The starting design is a 65-residue minibinder set against a lipid/polyisoprenoid-binding YceI-like domain-containing protein from Xanthomonadaceae. Every structure here is computed, and every verdict on binding is drawn from those structures, with nothing measured.

Target sequence: MCLESPQRFRSRTLPRFLALLFACLLPLSASAADRYRLDPVHTRVLFAVGHAGFSQALGTVSGSEGVLEFDPDDWRSACLDVVIPIAQLDLGDDKWNQATLARSLLDGQRHPQARFVSTGVEPLEAGHARVHGLLTLRGVSREVVLDVRLNALRRHPLPPFRRTAGFSATATLQRSDFGITAWQSVIGDRVELRIEAEAVRDDNARAPETGNDANAPATDNDAEAAADAALDPPPQPETHP

Starting binder: ATYEEVREVLKPYLNDKDLEDLREIFEENGDASDYITIDKDGNLIFAEDIPEGLLILYVNFGEPQ

This is the structural model for those sequences.
């Protein structure tokens, strides 16, 4: 865990006598990851889940918050920790929103948030990586992999001109992996996620000694939460004999 | 409509686990029968003021008013 791996990043590298000697020479010349804070207004998850074989129900979750440490020249060093406000899902219908958050499905009163914390990053090609992490959804933790692309990393063109990273990501999950198994006759198990995210540089984010800003991969938690919310539409009846 | 009456209507469309979920909805919502009517064609008609615990049934099986 990037936030939990500060011991691997900081403590195990630095306490050893021999590592301290080399650390004095190496870290000063290496690029360092900057810290970013997700912009909850411009970070959104789209989810899709099958409904009775007729369509894929579409929904969103907005308002995710998180921290990311990110160096575009070293994706393996990236760390992401995101909280996804499941209770804010939107399927476009108030009754469907409420039904999806009911106790038998997402149980939004007891589990109003999901959380994604990255565990490793697998660079693919320039600006493209798979991000592995643990998603906690409805109290159950499972590994999920995000396919992440960096769209831009530059000073924002609008005031206050902060350095901003933009990401797009996709993922697929199975709601049954999280114990969300109600209404499987009508609500598909497979959840398709599409995430669009912006993260603003913030050197004060997570002012703990090891805090990280989250990038677009963190917003995949938003997608998973939103998708699982959307995944629990009620079953469709078949024709009666 | 009672649980048994609703179960009979929905049974062709639900697996055993979903039928158990239906039973639990009626047990947890003791007044559920007050909100559901089955018409002559076998359609589920829901009252306008549907309790939260019954919404999953309404959004999937309810006839539009």
């Amino acid at each position: 865990m990037c936030l939990e791996s500060p011991q691997r990043f900081r403590s195990r590298t630095l306490p050893r006598f021999l590592a301290l000697l080399f650390a004095c020479l190496l870290p000063l010349s290496a690029s360092a990851a900057d810290r970013y804070r997700l912009d909850p207004v411009h970070t959104r998850v789209l989810f899709a889940v099958g409904h009775a074989g007729f369509s894929q129900a579409l929904g969103t979750v907005s308002g995710s918050e998180g921290v990311l440490e990110f160096d575009p020249d070293d994706w393996r060093s990236a760390c992401l920790d995101v909280v996804i406000p499941i209770a804010q899902l939107d399927l476009g219908d108030d009754k469907w929103n409420q039904a999806t958050l009911a106790r038998s499905l997402l149980d939004g009163q007891r589990h109003p948030q999901a959380r994604f914390v990255s565990t490793g990053v697998e660079p693919l090609e320039a600006g493209h990586a798979r991000v592995h992490g643990l998603l906690t959804l409805r109290g159950v933790s499972r590994e999920v992999v995000l396919d992440v692309r960096l769209n831009a990393l530059r000073r924002h063109p609008l005031p206050p001109f902060r350095r901003t990273a933009g990401f797009s990501a996709t993922a697929t999950l199975q709601r049954s992996d999280f114990g969300i198994t109600a209404w499987q006759s009508v609500i598909g198990d497979r959840v398709e996620l599409r995430i669009e995210a912006e993260a603003v540089r913030d050197d004060n984010a997570r002012a703990p000694e090891t805090g990280n800003d989250a990038n677009a991969p963190a917003t995949d938690n938003d997608a998973e939460a939103a998708a699982d919310a959307a995944l629990d539409p009620p079953p469709q009846p078949e024709t009666h004999p | 409509a009672t649980y048994e009456e609703v179960r009979e209507v929905l049974k062709p469309y639900l697996n055993d686990k979903d039928l158990e979920d239906l039973r639990e909805i009626f047990e947890e919502n003791g007044d559920a029968s007050d909100y559901i009517t089955i018409d002559k064609d076998g359609n589920l008609i829901f009252a306008e003021d549907i309790p939260e615990g019954l919404l999953i049934l309404y959004v999937n099986f309810g006839e539009p008013q």

Binder helix 2 and the loop before it face the target loop around W183. L14, D18, D21 and I25 pack on that tryptophan, while N15 hydrogen-bonds to target S185 and K17 to target T181. Binder helix 3 reaches W183 through I56 and L57, and lies along a target helix (K95, W96, Q98, A99) through L55, Y58 and V59. Near its end, N60 hydrogen-bonds to target H51, and the binder also touches the target's tail at P234 to Q236.

Each step makes one mutation in the binder and compares it with the parent sequence, the best design so far.

## Step 1: I50L

I50L leaves predicted binding about the same. Loop residue I50 only grazes target K95, and leucine makes no lasting contact, so little seems to be at stake. The binder shifts, bringing its F61 against target V186, but the parent sequence stays.

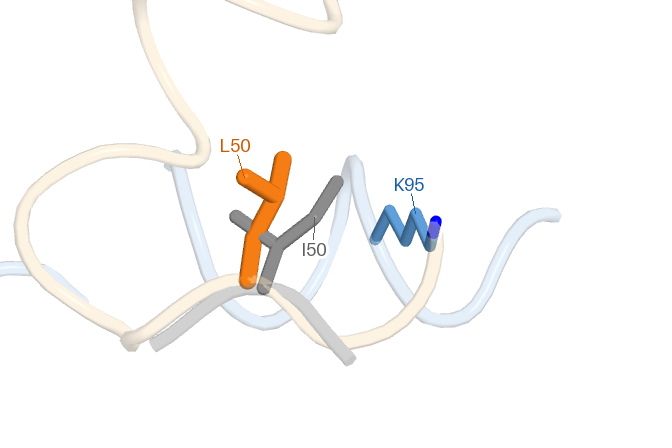
I50L near target K95, with the old side chain in gray, the new one in orange and target residues in blue. Dashes in these pictures mark polar contacts in a single prediction; only those that persist from model to model count as bonds in the text.

## Step 2: L55T

L55T is computed to be neutral and is not kept. Threonine preserves this helix 3 position's packing on target K95, Q98 and A99, and adds a hydrogen bond to Q98. As the pose shifts, binder F61 meets V186 and K17 loses its bond to T181. The gains and losses may simply cancel.

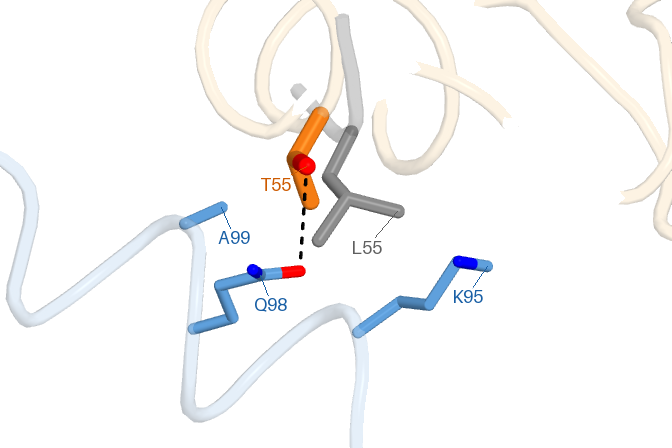
L55T with target K95, Q98 and A99.

## Step 3: D18Y

With D18Y, predicted binding is weaker, and the mutation is dropped. From helix 2, D18 hydrogen-bonds to the target backbone at W183, Q184 and S185, and to the S185 side chain. The variant has no reliable pose to inspect. A compact carboxylate can accept several bonds from a loop at once, which a bulky tyrosine probably cannot reproduce.

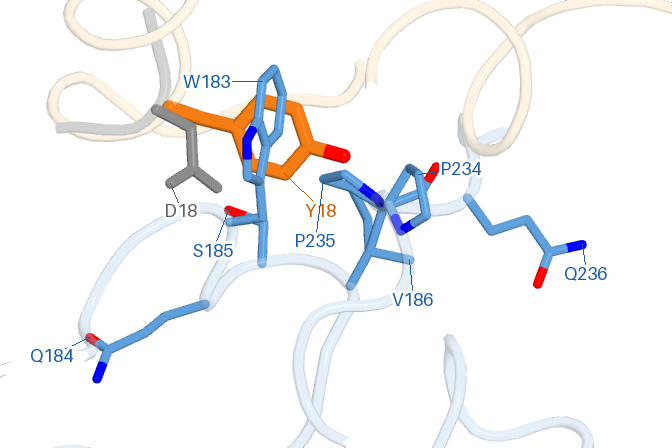
D18Y laid onto the parent's pose, with target W183 to V186 and P234 to Q236.

## Step 4: Y13E

Y13E makes no real difference to predicted binding. Tyrosine and glutamate alike only brush target S185 from helix 1, which suggests a peripheral position. Binder F61 again settles on V186, and the parent sequence is unchanged.

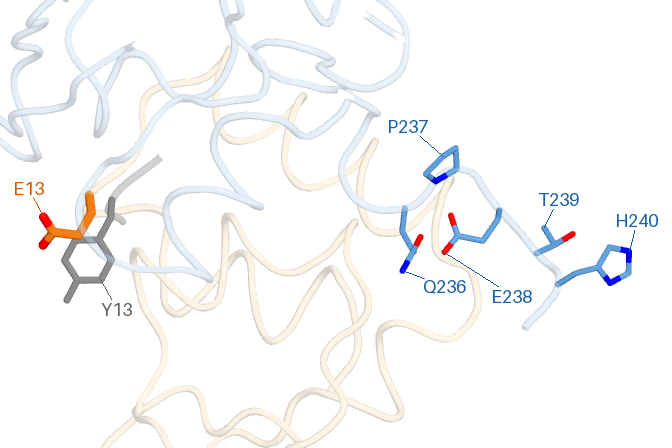
Y13E with target residues Q236 to H240.

## Step 5: N60H

For N60H, predicted binding holds level. Histidine keeps the hydrogen bond to target H51 and trades packing on P234 and P235 for V186 and I187, with binder F61 also reaching V186. Bringing this polar ring to those nonpolar residues is apparently not enough, and N60 stays.

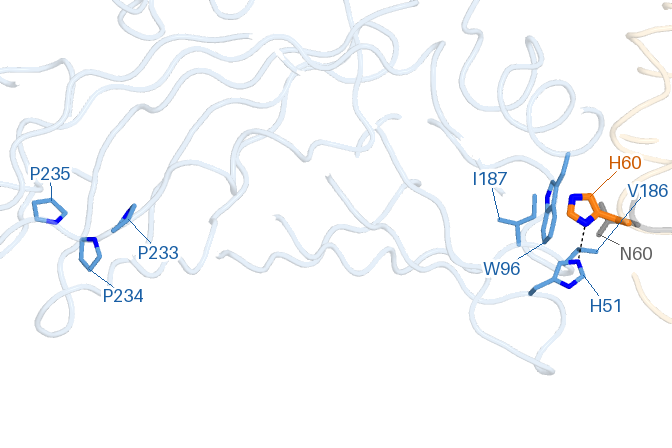
N60H with target H51, W96, V186, I187 and P233 to P235.

## Step 6: N60D

N60D is computed to be neutral, so it is set aside. Aspartate also holds target H51, and packs on V186 instead of the prolines. In the shifted pose, binder K17 touches Q184 and E52 touches A102, while hydrogen bonds from N15 to S185 and K17 to T181 are lost. Contacts are rearranged without evident profit.

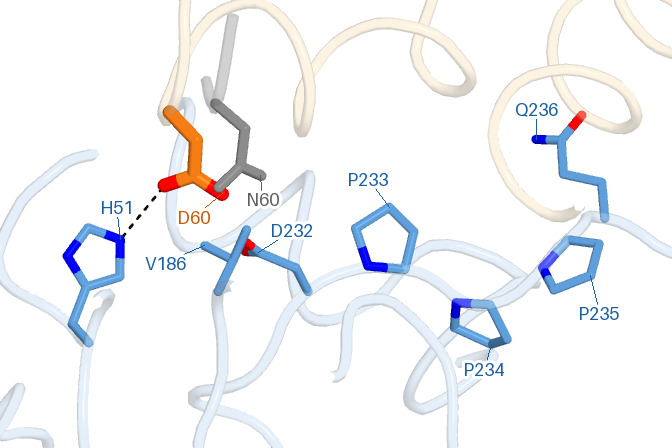
N60D with target H51, V186 and D232 to Q236.

## Step 7: V9S

Predicted binding is essentially unchanged by V9S, which is not retained. Neither valine nor serine makes sustained contact with the target from this spot in helix 1. Binder F61 moves onto V186 once more, a contact that keeps appearing without any benefit.

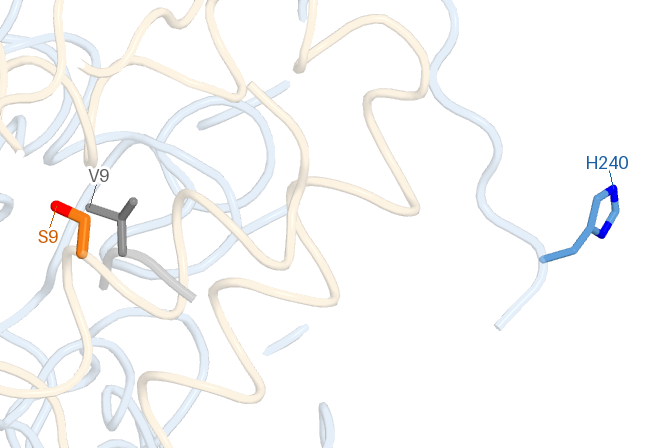
V9S with target H240.

## Step 8: N60F

N60F is computed to be strongly favorable. Phenylalanine gives up the hydrogen bond to target H51 and the proline contacts, and packs on W96, W183, V186 and I187. The binder shifts, with V59 taking over from L55 on target A99, and F61 meeting V186.

The likely explanation is that a nonpolar ring fills a hydrophobic pocket between the target's helix and loop. Asparagine, histidine and aspartate all bond to H51, but none packs on either tryptophan. The N60F design becomes the parent sequence.

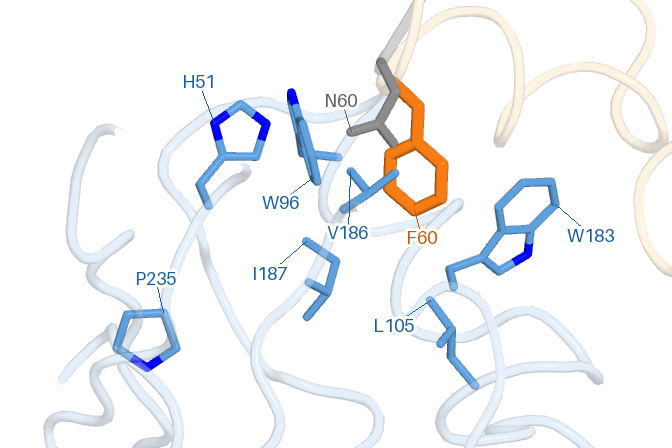
N60F with target H51, W96, L105, W183, V186, I187 and P235.

## Step 9: F60W

F60W makes predicted binding much weaker. Where phenylalanine nests among target W96, W183, V186 and I187, tryptophan yields no dependable pose. Its double ring is probably too large or the wrong shape for the pocket, so F60 remains.

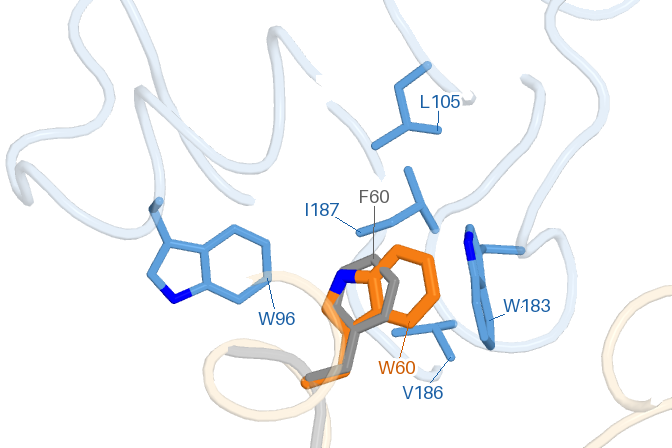
F60W laid onto the parent's pose, with target W96, L105, W183, V186 and I187.

## Step 10: K17Q

K17Q has no appreciable effect on predicted binding. In the current parent sequence, this helix 2 lysine only skims target T181, and glutamine makes no persistent contact. The positive charge appears dispensable, but with nothing gained K17 stays.

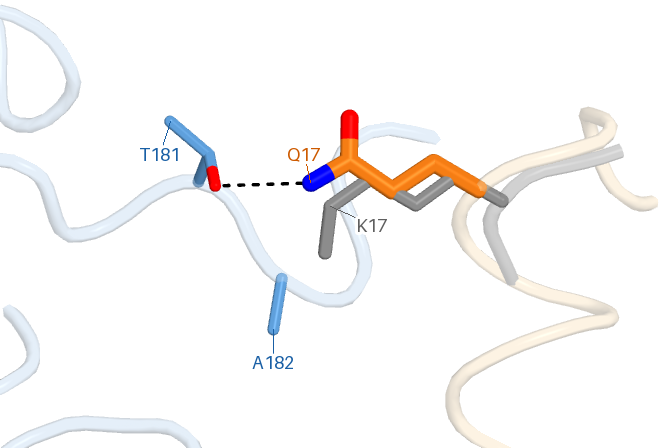
K17Q with target T181 and A182.

## Step 11: V59W

V59W is computed to be strongly unfavorable and is discarded. Valine on helix 3 packs against target K95, W96 and A99, whereas the variant cannot be placed with confidence. Where two helices lie close together, there is probably no room for so large a side chain.

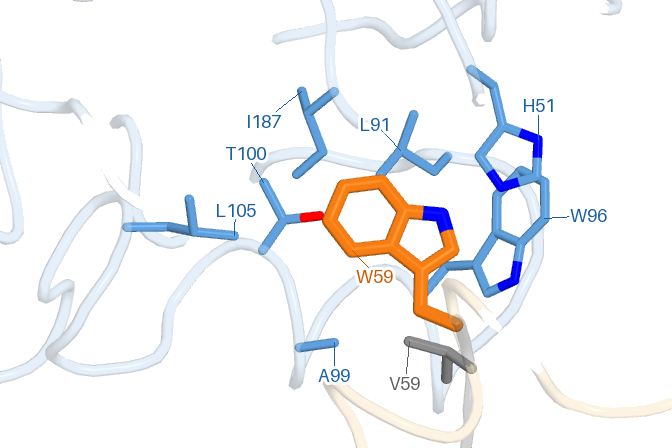
V59W with target H51, L91, W96, A99, T100, L105 and I187.

## Step 12: I25A

Predicted binding is weaker with I25A, so isoleucine stays. I25 packs on target W183 from helix 2, and alanine falls short of it. In the shifted pose, binder K17 and D21 gain hydrogen bonds to the target loop's backbone and D18 packs on S185. However, V59 leaves A99, F60 leaves W96 and F61 leaves W183. The lost nonpolar packing seems to outweigh the new bonds.

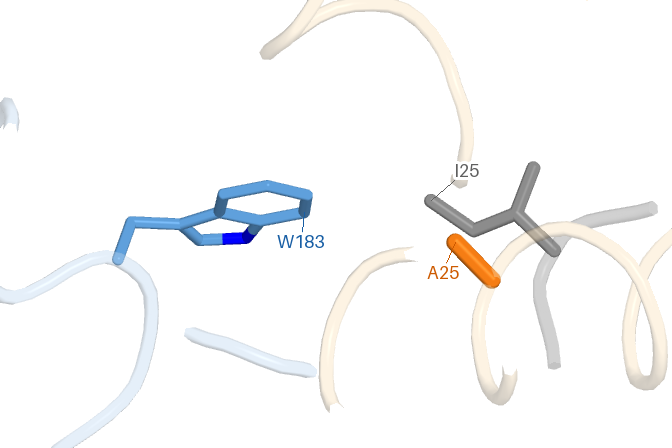
I25A with target W183.

## Step 13: L22M

L22M is computed to be neutral and is not carried forward. Both side chains make only glancing contact with target W183 from helix 2. Binder I25 loses its packing on W183 here at no clear cost, so the previous step's penalty may owe more to the wider rearrangement than to that contact alone.

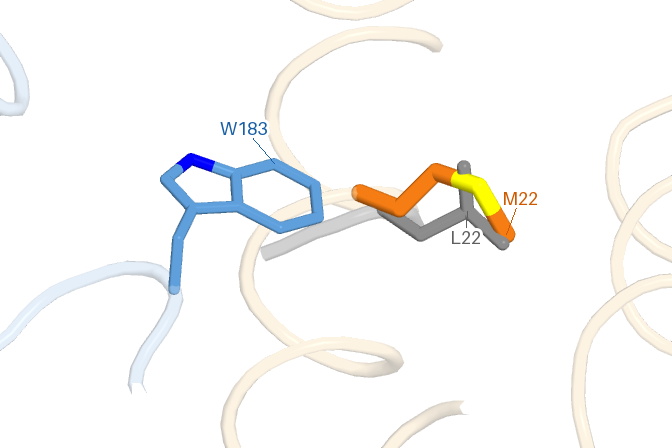
L22M with target W183.

## Step 14: Y58W

Y58W is computed to be unfavorable, and tyrosine is retained. Both rings pack on target K95 from helix 3. The pose shifts, but the contacts do not explain the loss.

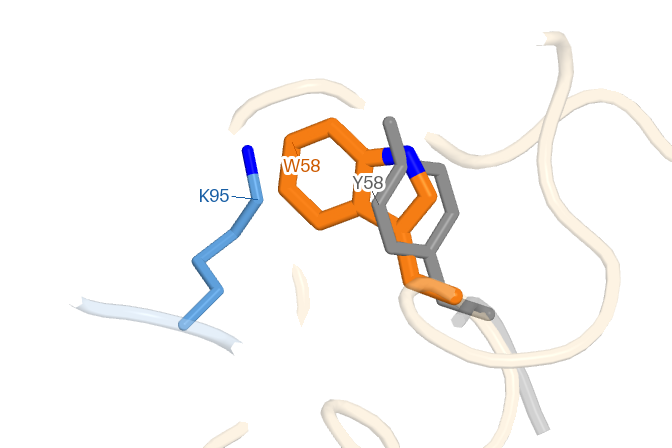
Y58W with target K95.

## Step 15: V59D

With V59D, predicted binding is far weaker, and V59 stays. Valine's packing on target K95, W96 and A99 gives way to no trustworthy pose at all. Although a lysine is nearby, the site probably forces aspartate's charge against nonpolar surface. Together with V59W, this suggests that both size and polarity matter here.

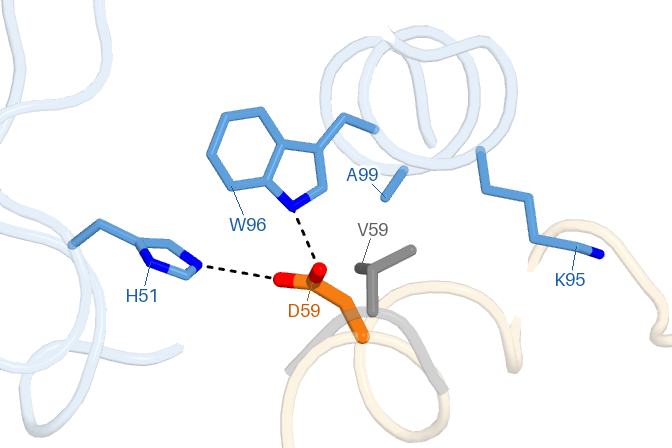
V59D with target H51, K95, W96 and A99.

## Step 16: Y58Q

Y58Q leaves predicted binding about where it was. Glutamine replaces packing on target K95 with a hydrogen bond to it, while the binder shifts and L14 comes off W183. An aromatic ring thus seems optional at this position, though the parent sequence keeps Y58.

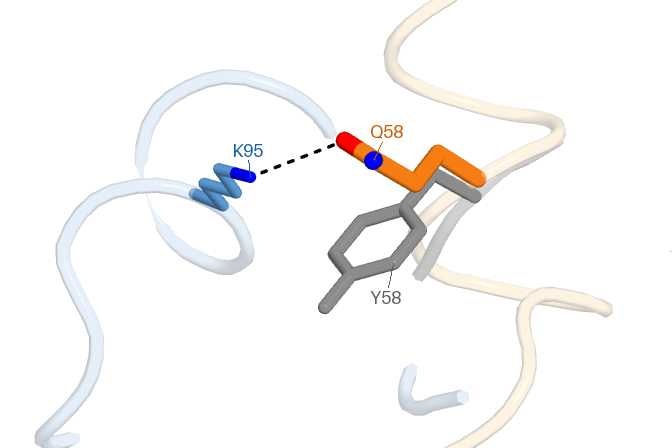
Y58Q with target K95.

## Step 17: D21L

D21L makes predicted binding much stronger. The helix 2 aspartate packs on target W183, while leucine, in a shifted pose, covers both A182 and W183. This plausibly replaces a charge that is costly to shield from water with a good nonpolar partner for both residues. The mutation is kept.

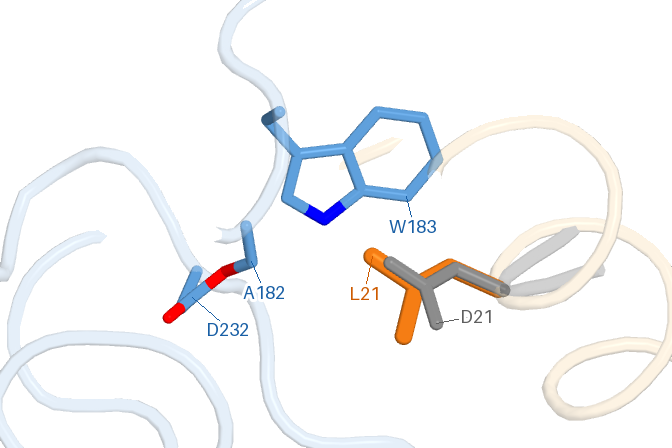
D21L with target A182, W183 and D232, the old binder laid onto the new pose.

## What the target wants

The best design overall carries N60F and D21L. Its interface is confidently modelled, and its predicted binding is much stronger than that of the starting design.

Final binder: ATYEEVREVLKPYLNDKDLELLREIFEENGDASDYITIDKDGNLIFAEDIPEGLLILYVFFGEPQ

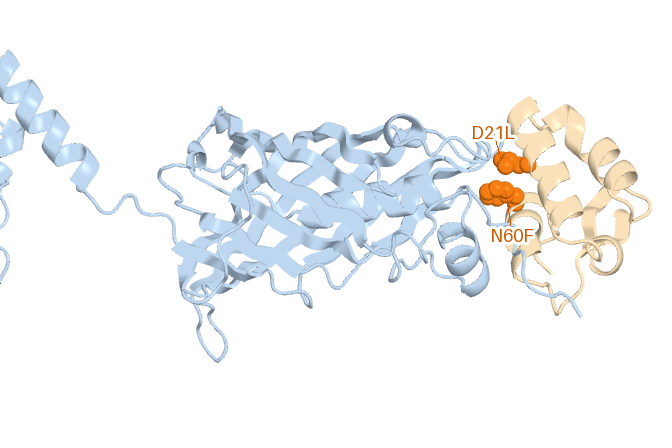
The final complex, with the target in pale blue, the binder in pale orange and the side chains that differ from the start as orange spheres.

The predictions favor a nonpolar enclosure around target W183, supplied by binder L14, L21, I25, I56, F60 and F61. Position 60 does best with phenylalanine, which also reaches target W96, V186 and I187. Position 21 prefers leucine to aspartate, and position 25 prefers isoleucine to alanine. Against target K95 and W96, position 59 is suited to a small hydrophobic side chain such as valine.

Polar groups are favored where they have specific partners, as binder D18 does in the target's W183 to S185 backbone, with N15 bonding to S185 alongside. Positions 55 and 58 tolerate polar replacements that hydrogen-bond to the target, and the mutations tried at 9, 13, 17, 22 and 50 matter little.

The predictions argue against tryptophan at binder positions 58, 59 and 60, a negative charge at 59, and tyrosine in place of D18. They reward nonpolar side chains sized to the available space, anchored by the aspartate on the target loop.